# Mutating a minibinder against a SnoaL-like protein

The target is a SnoaL-like domain-containing protein from Actinomycetes: MSITTRELFEHYHACWEARDPDRIAELHTDDSVFHLHSGGQAPARGRAAIRETAAGMFELVPDLAFERISLRVGEDFWAVQFKMTGTSAAGAKVNVDLVDYVLVEDGAVKEKHSYVDGVAMQAALAPAEVAP

The starting design is a 79-residue minibinder: SRGMTLEEAKEEARREARRAAEENGVEDPEEAMRQVDLILNVQETPEEVERALDAIKKAIRHGPQMLFFLASIVVTAAQ

The site includes a target helix bearing Glu52, Gly56, Met57, Glu59 and Leu60, loops around Gln41 and Ala90, and another helix bearing Met121 and Leu125. The binder meets it mainly through helices 3 and 4. All structures and binding outcomes here are computed, not measured.

Each variant is made from, and compared with, the working design, meaning the best so far. Residues below belong to the binder unless marked as the target's.

## Gln65Leu + Ala77Trp

Problem: What happens when two positions on helix 4 become more hydrophobic?

Solution: Predicted binding is much weaker, and the binder cannot be placed reliably. Gln65 normally hydrogen-bonds to the backbone of target Phe34 and Leu36, which a leucine side chain cannot do. Ala77 rests against target Ala92, where tryptophan may not fit.

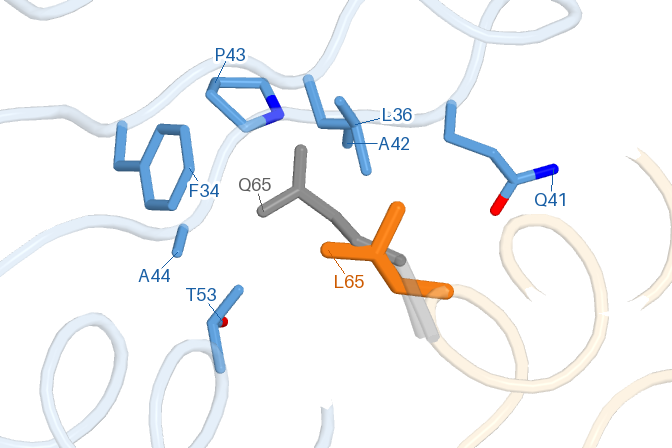
Gln65Leu near target Phe34, Leu36 and Gln41, with the old side chain gray, the new one orange and target residues blue. Each close-up shows one of several predicted models, with close polar atoms joined by dashes; the text counts only contacts that most of the models share.

## Lys58His + Ala77Arg

Problem: How do histidine on helix 3 and arginine on helix 4 fare together?

Solution: This variant is far less likely to bind, by the model. Lys58 originally lies against target Glu59, and Ala77 against target Ala92. No dependable complex emerges to show what replaces either contact.

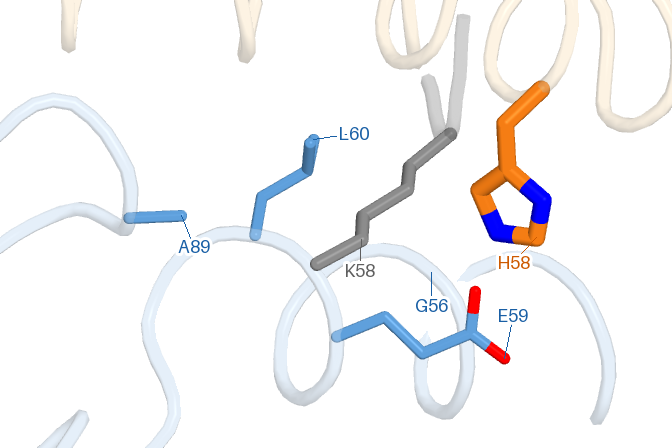
Lys58His beside target Glu59 and Leu60.

## Gln65Arg + Ala77Lys

Problem: What do two positive charges on helix 4 do?

Solution: The modelled interaction gets weaker. Arg65 touches target Gln41 and Ala44 but lacks glutamine's backbone hydrogen bonds. Lys77 gives up target Ala92 without finding a lasting partner, and Val75 loses target Met121. Long, charged side chains seem poor substitutes here.

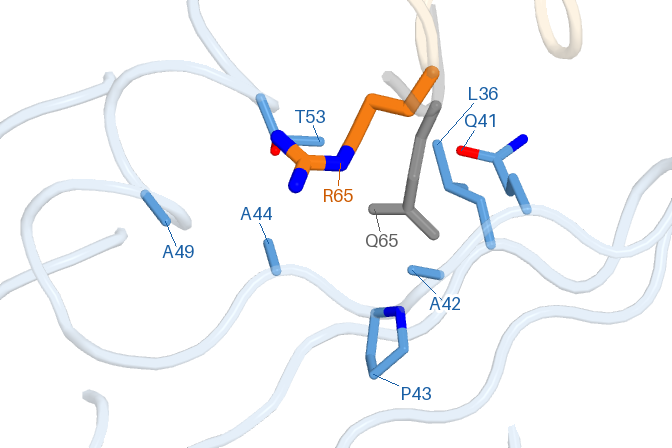
Gln65Arg among target Leu36, Gln41 and Ala44.

## Phe68Leu + Leu70Val

Problem: Suppose two helix 4 side chains shrink but stay hydrophobic. What follows?

Solution: Predicted binding becomes far weaker, with no trustworthy placement. Phe68 had covered target Gly39 and Gln41, and Leu70 had met target Leu60. The smaller replacements may fall short of those surfaces.

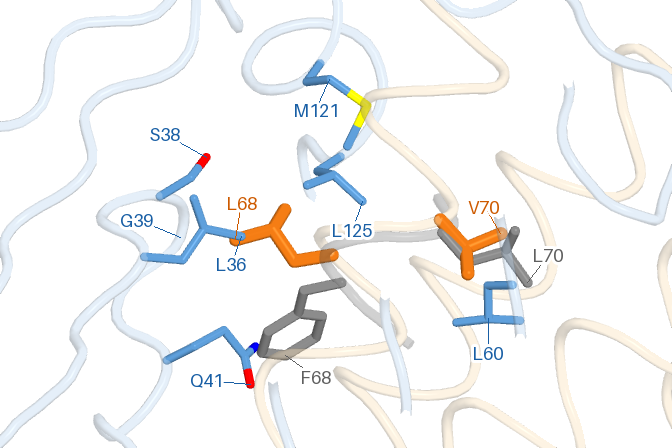
Phe68Leu + Leu70Val with target Gly39, Gln41 and Leu60.

## Leu38Pro + Phe68Tyr

Problem: What comes of a proline in helix 2 and an added ring hydroxyl on helix 4?

Solution: The modelled interaction gets stronger, and both mutations enter the working design. Tyr68 keeps target Gly39 and Gln41 and adds target Ser38 and Met121, the latter now also met by Ala71. Pro38 trades leucine's packing against target Leu125 for glancing contacts. Tyrosine's polar tip plausibly suits the loop, though the paired change leaves the credit uncertain.

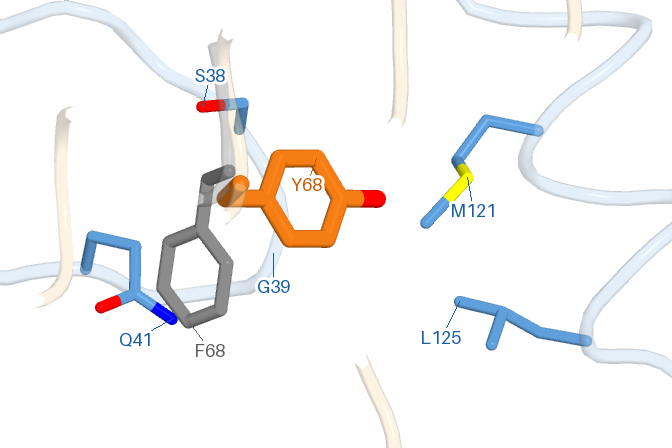
Phe68Tyr with target Ser38, Gly39, Gln41 and Met121.

## Gln65Asp + Ala71Arg

Problem: How does helix 4 respond to a pair of opposite charges?

Solution: By the model, the variant is less likely to bind. Position 65 shifts its hydrogen bond from the backbone of target Leu36 to that of Ala42. Arg71 bonds to the backbone of target Ser38, but positions 68 and 71 both leave target Met121, while Val75 and Gln79 lose target Ala120. The new bonds apparently cannot repay the lost packing.

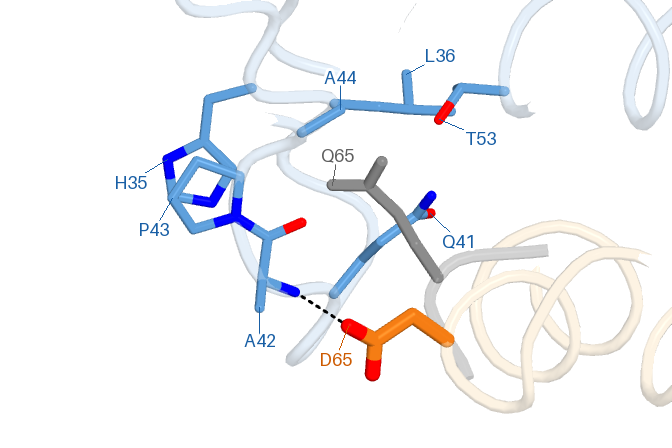
Gln65Asp near target Leu36, Gln41 and Ala42.

## Ala71Arg + Gln79His

Problem: What if that arginine comes with a histidine at the binder's C-terminus?

Solution: Predicted binding is much weaker. Where Ala71 met target Met121, arginine only grazes target Ser38, and His79 drops glutamine's contact with target Ala120. Tyr68 again loses target Met121, and Val75 target Ala120, suggesting that Arg71 disturbs this patch.

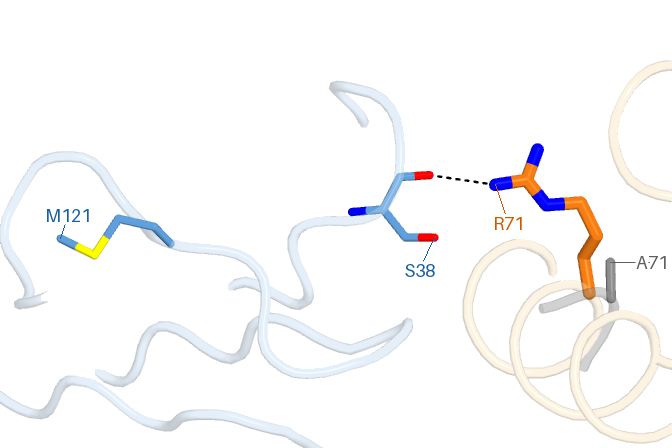
Ala71Arg with target Ser38 and Met121.

## Tyr68Ala + Ala77Gln

Problem: What results when helix 4 loses a ring and gains an amide?

Solution: The modelled interaction gets far weaker. Of tyrosine's partners, Ala68 retains only target Ser38, and Ala71 and Val75 lose target Met121 and Ala120, respectively. Gln77 moves from target Ala92 to Lys93 and Val94, and Glu31 gains a hydrogen bond to target Gln41, but these probably cannot replace the ring's broad coverage.

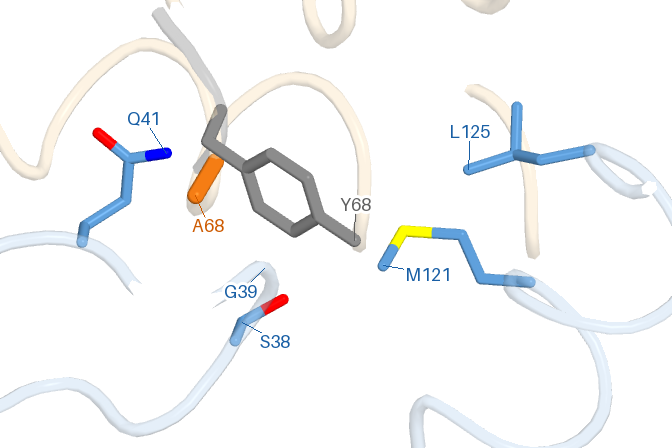
Tyr68Ala among target Ser38, Gly39, Gln41 and Met121.

## His62Trp + Phe69Met

Problem: How does a larger ring on helix 3 combine with a flexible chain on helix 4?

Solution: The binder is much less likely to bind, by the model, and its position becomes uncertain. His62 had hydrogen-bonded to target Glu52 and Glu59, while Phe69 had nestled against target Met57, Val61 and Met84. Tryptophan may crowd the first spot, or methionine may fill the second poorly.

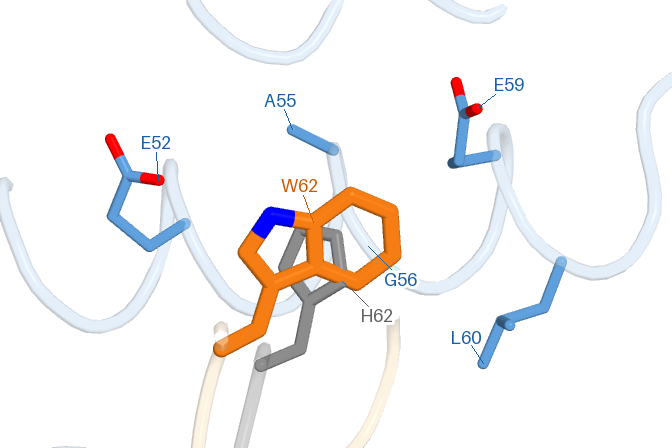
His62Trp beside target Glu52, Gly56 and Glu59.

## Arg61Ser + His62Phe

Problem: What happens when neighbors on helix 3 give up a charge and a polar ring?

Solution: Predicted binding is about the same, so the working design stays. Ser61 loses arginine's salt bridge to target Glu59, but Lys58 forms one instead. Phe62 exchanges histidine's hydrogen bonds for packing against target Ala55, Gly56 and Glu59. These gains and losses may cancel.

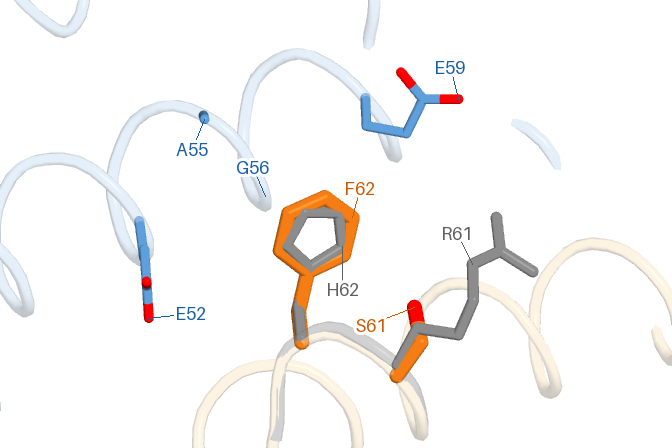
Arg61Ser + His62Phe with target Glu52, Ala55, Gly56 and Glu59.

## Glu31Val + Ala77Gln

Problem: How does glutamine at 77 fare alongside a valine on helix 2?

Solution: Much weaker binding is predicted, without a reliable bound arrangement. Glu31 had only brushed target Gln41, and Ala77 had sat against target Ala92. Every variant enlarging position 77 has fared worse, hinting that it should stay small, although each carries another mutation.

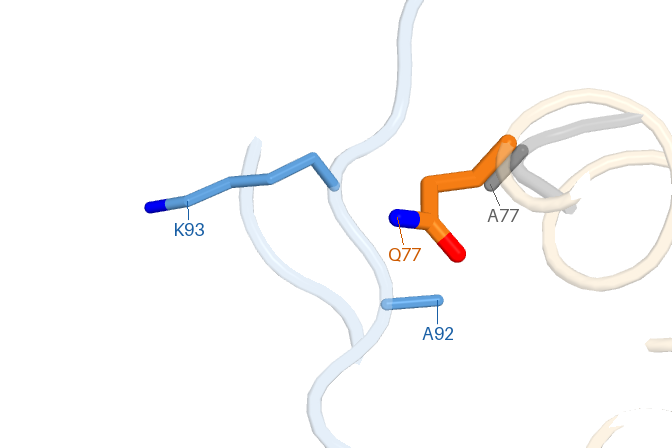
Ala77Gln near target Ala92 and Lys93.

## Gln35Met + Val42Leu

Problem: What do methionine and leucine do on helix 2?

Solution: This variant is more likely to bind, by the model, and becomes the working design. Gln35 had skimmed target Gln41, whereas Met35 settles against target Leu125, a reasonable partner for a flexible hydrophobic chain. Position 42 has no persistent target contact before or after, so contacts cannot explain any part it plays.

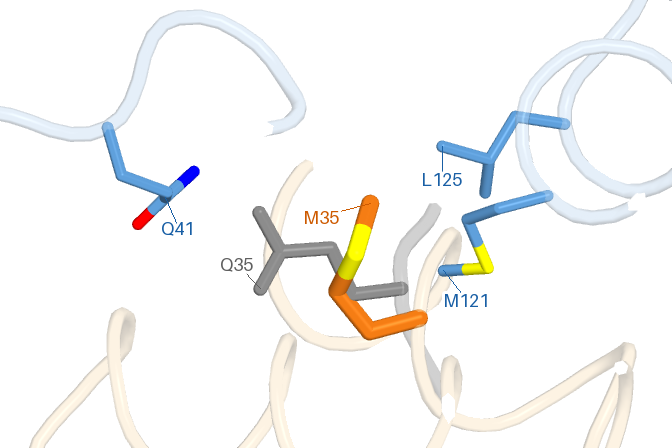
Gln35Met with target Gln41, Met121 and Leu125.

## Pro38Leu + His62Tyr

Problem: What if leucine returns to helix 2 while helix 3 takes a tyrosine?

Solution: Predicted binding is stronger, and both mutations carry forward. Leu38 turns proline's faint contacts into packing against target Met121 and Leu125. Tyr62 loses the hydrogen bond to target Glu52 but keeps one to Glu59 while lying across target Ala55 and Gly56. It seems to combine phenylalanine's coverage with some of histidine's bonding, though either mutation could supply the gain. Elsewhere, Ile73 gains target Ser88 and Ala92, while Met35 loses target Leu125 and Ala71 eases off target Met121.

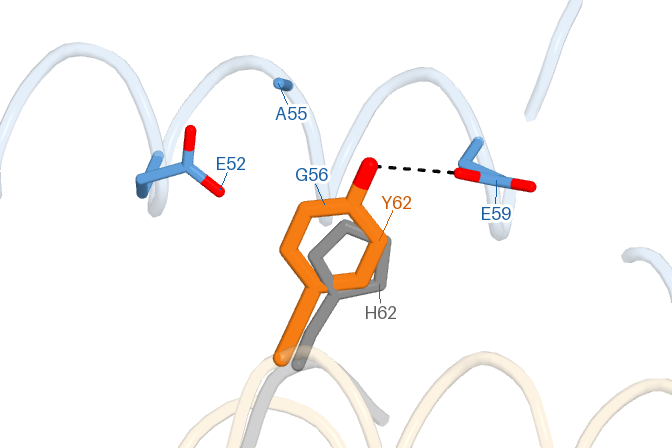
His62Tyr beside target Glu52, Ala55, Gly56 and Glu59.

## Tyr62Leu + Met66Asn

Problem: How do leucine on helix 3 and asparagine on helix 4 compare with the residues they replace?

Solution: The modelled interaction gets much weaker. Leu62 touches target Gly56, Glu59 and Leu60 but loses target Ala55 and the hydrogen bond. Asn66 bonds to the backbone of target Met57 instead of packing against that residue, and burying an amide here may be costly.

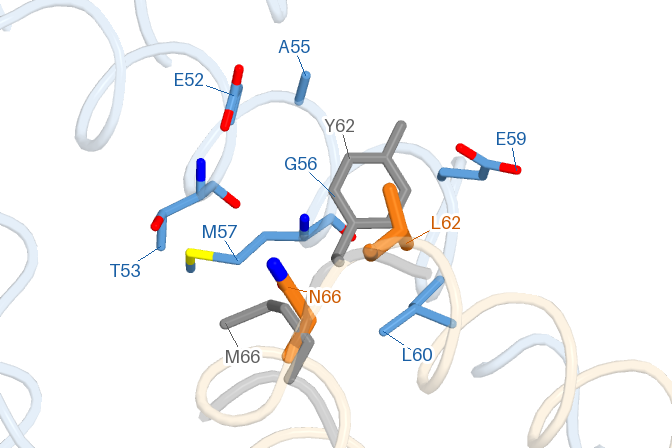
Tyr62Leu + Met66Asn with target Gly56, Met57, Glu59 and Leu60.

## Met66Trp + Leu70Met

Problem: What follows from reshaping two hydrophobic residues a turn apart on helix 4?

Solution: By the model, binding is far less likely, and no convincing complex forms. Met66 had fitted against target Gly56, Met57 and Leu60, sharing the last with Leu70. A rigid tryptophan may be too bulky there, though Met70 could also contribute.

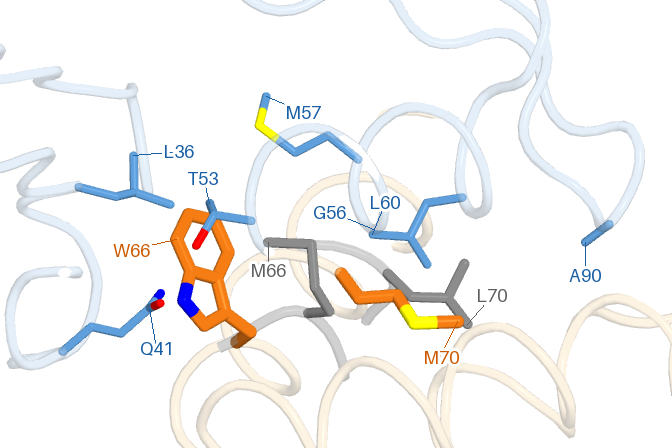
Met66Trp + Leu70Met near target Gly56, Met57 and Leu60.

## Arg51Gln + Tyr62Asn

Problem: What is the effect of two neutral amides on helix 3?

Solution: Predicted binding is weaker. Position 51 moves its hydrogen bond from the backbone of target Ala90 to that of Ala89 and leaves target Gly91. Asn62 still bonds to target Glu59 but packs only against target Gly56, suggesting that the ring's surface matters too. Gln65 also loses a backbone hydrogen bond with target Gln41.

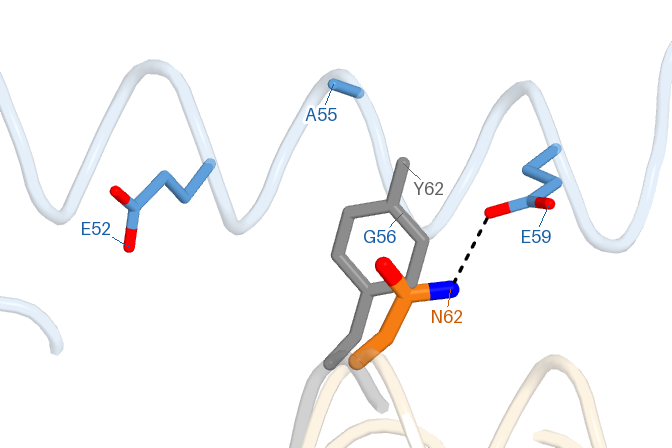
Tyr62Asn with target Ala55, Gly56 and Glu59.

## Phe69Tyr + Ala71Ser

Problem: What do two added hydroxyls do on helix 4?

Solution: The modelled interaction gets far weaker. Tyr69 keeps target Met57 but loses target Val61, while Ser71, like alanine, scarcely reaches target Met121. Farther off, Arg51's hydrogen bond to target Ala90 and Arg61's salt bridge to target Glu59 disappear. The nonpolar surroundings of position 69 may accommodate a hydroxyl poorly.

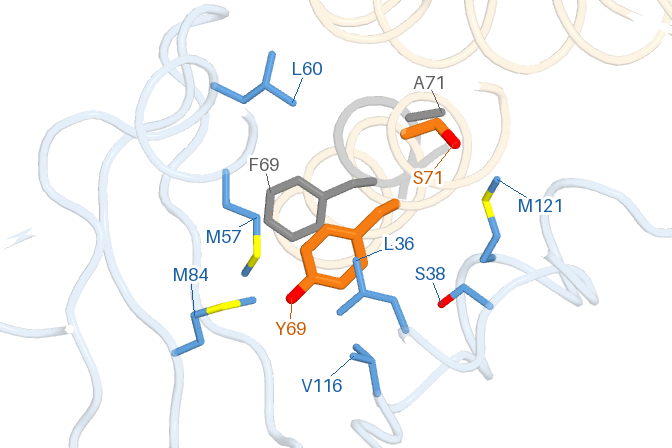
Phe69Tyr + Ala71Ser among target Met57, Met84 and Met121.

## The final design and what the target wants

The best design carries Gln35Met + Val42Leu + His62Tyr + Phe68Tyr, and its predicted binding is far stronger than the starting design's, with a confidently modelled interface: SRGMTLEEAKEEARREARRAAEENGVEDPEEAMRMVDLILNLQETPEEVERALDAIKKAIRYGPQMLYFLASIVVTAAQ

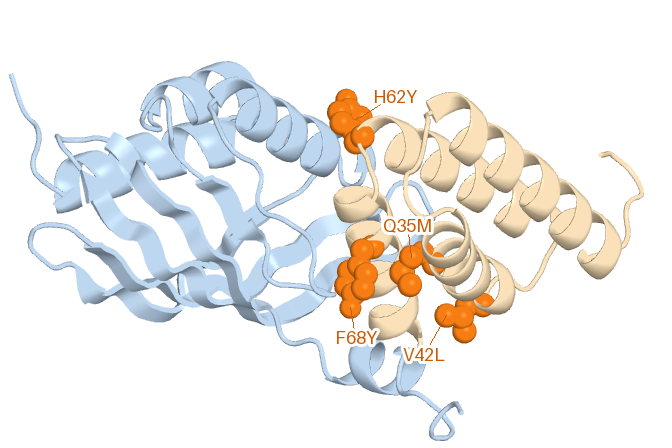
The final complex, with the target pale blue, the binder pale orange and side chains that differ from the start as orange spheres.

The predictions favor a hydrophobic center: Met66, Phe69 and Leu70 against the patch formed by target Met57, Leu60 and Val61, with Ile73 against target Val94. They favor tyrosines on either side, Tyr62 lying over target Gly56 and bonding to target Glu59, and Tyr68 spanning from target Ser38 to Met121. Nonpolar Met35, Leu38 and Val75 suit the target helix around Met121.

The preferred polar contacts are glutamine at 65 beside target Gln41, arginine at 51 on the backbone of target Ala90, and a positive charge near target Glu59.

Because mutations come in pairs, advice on single positions remains an inference. The predictions argue against enlarging Ala71 or Ala77, removing the ring at 62 or 68, charging position 65, and making 66 or 69 bulkier or more polar.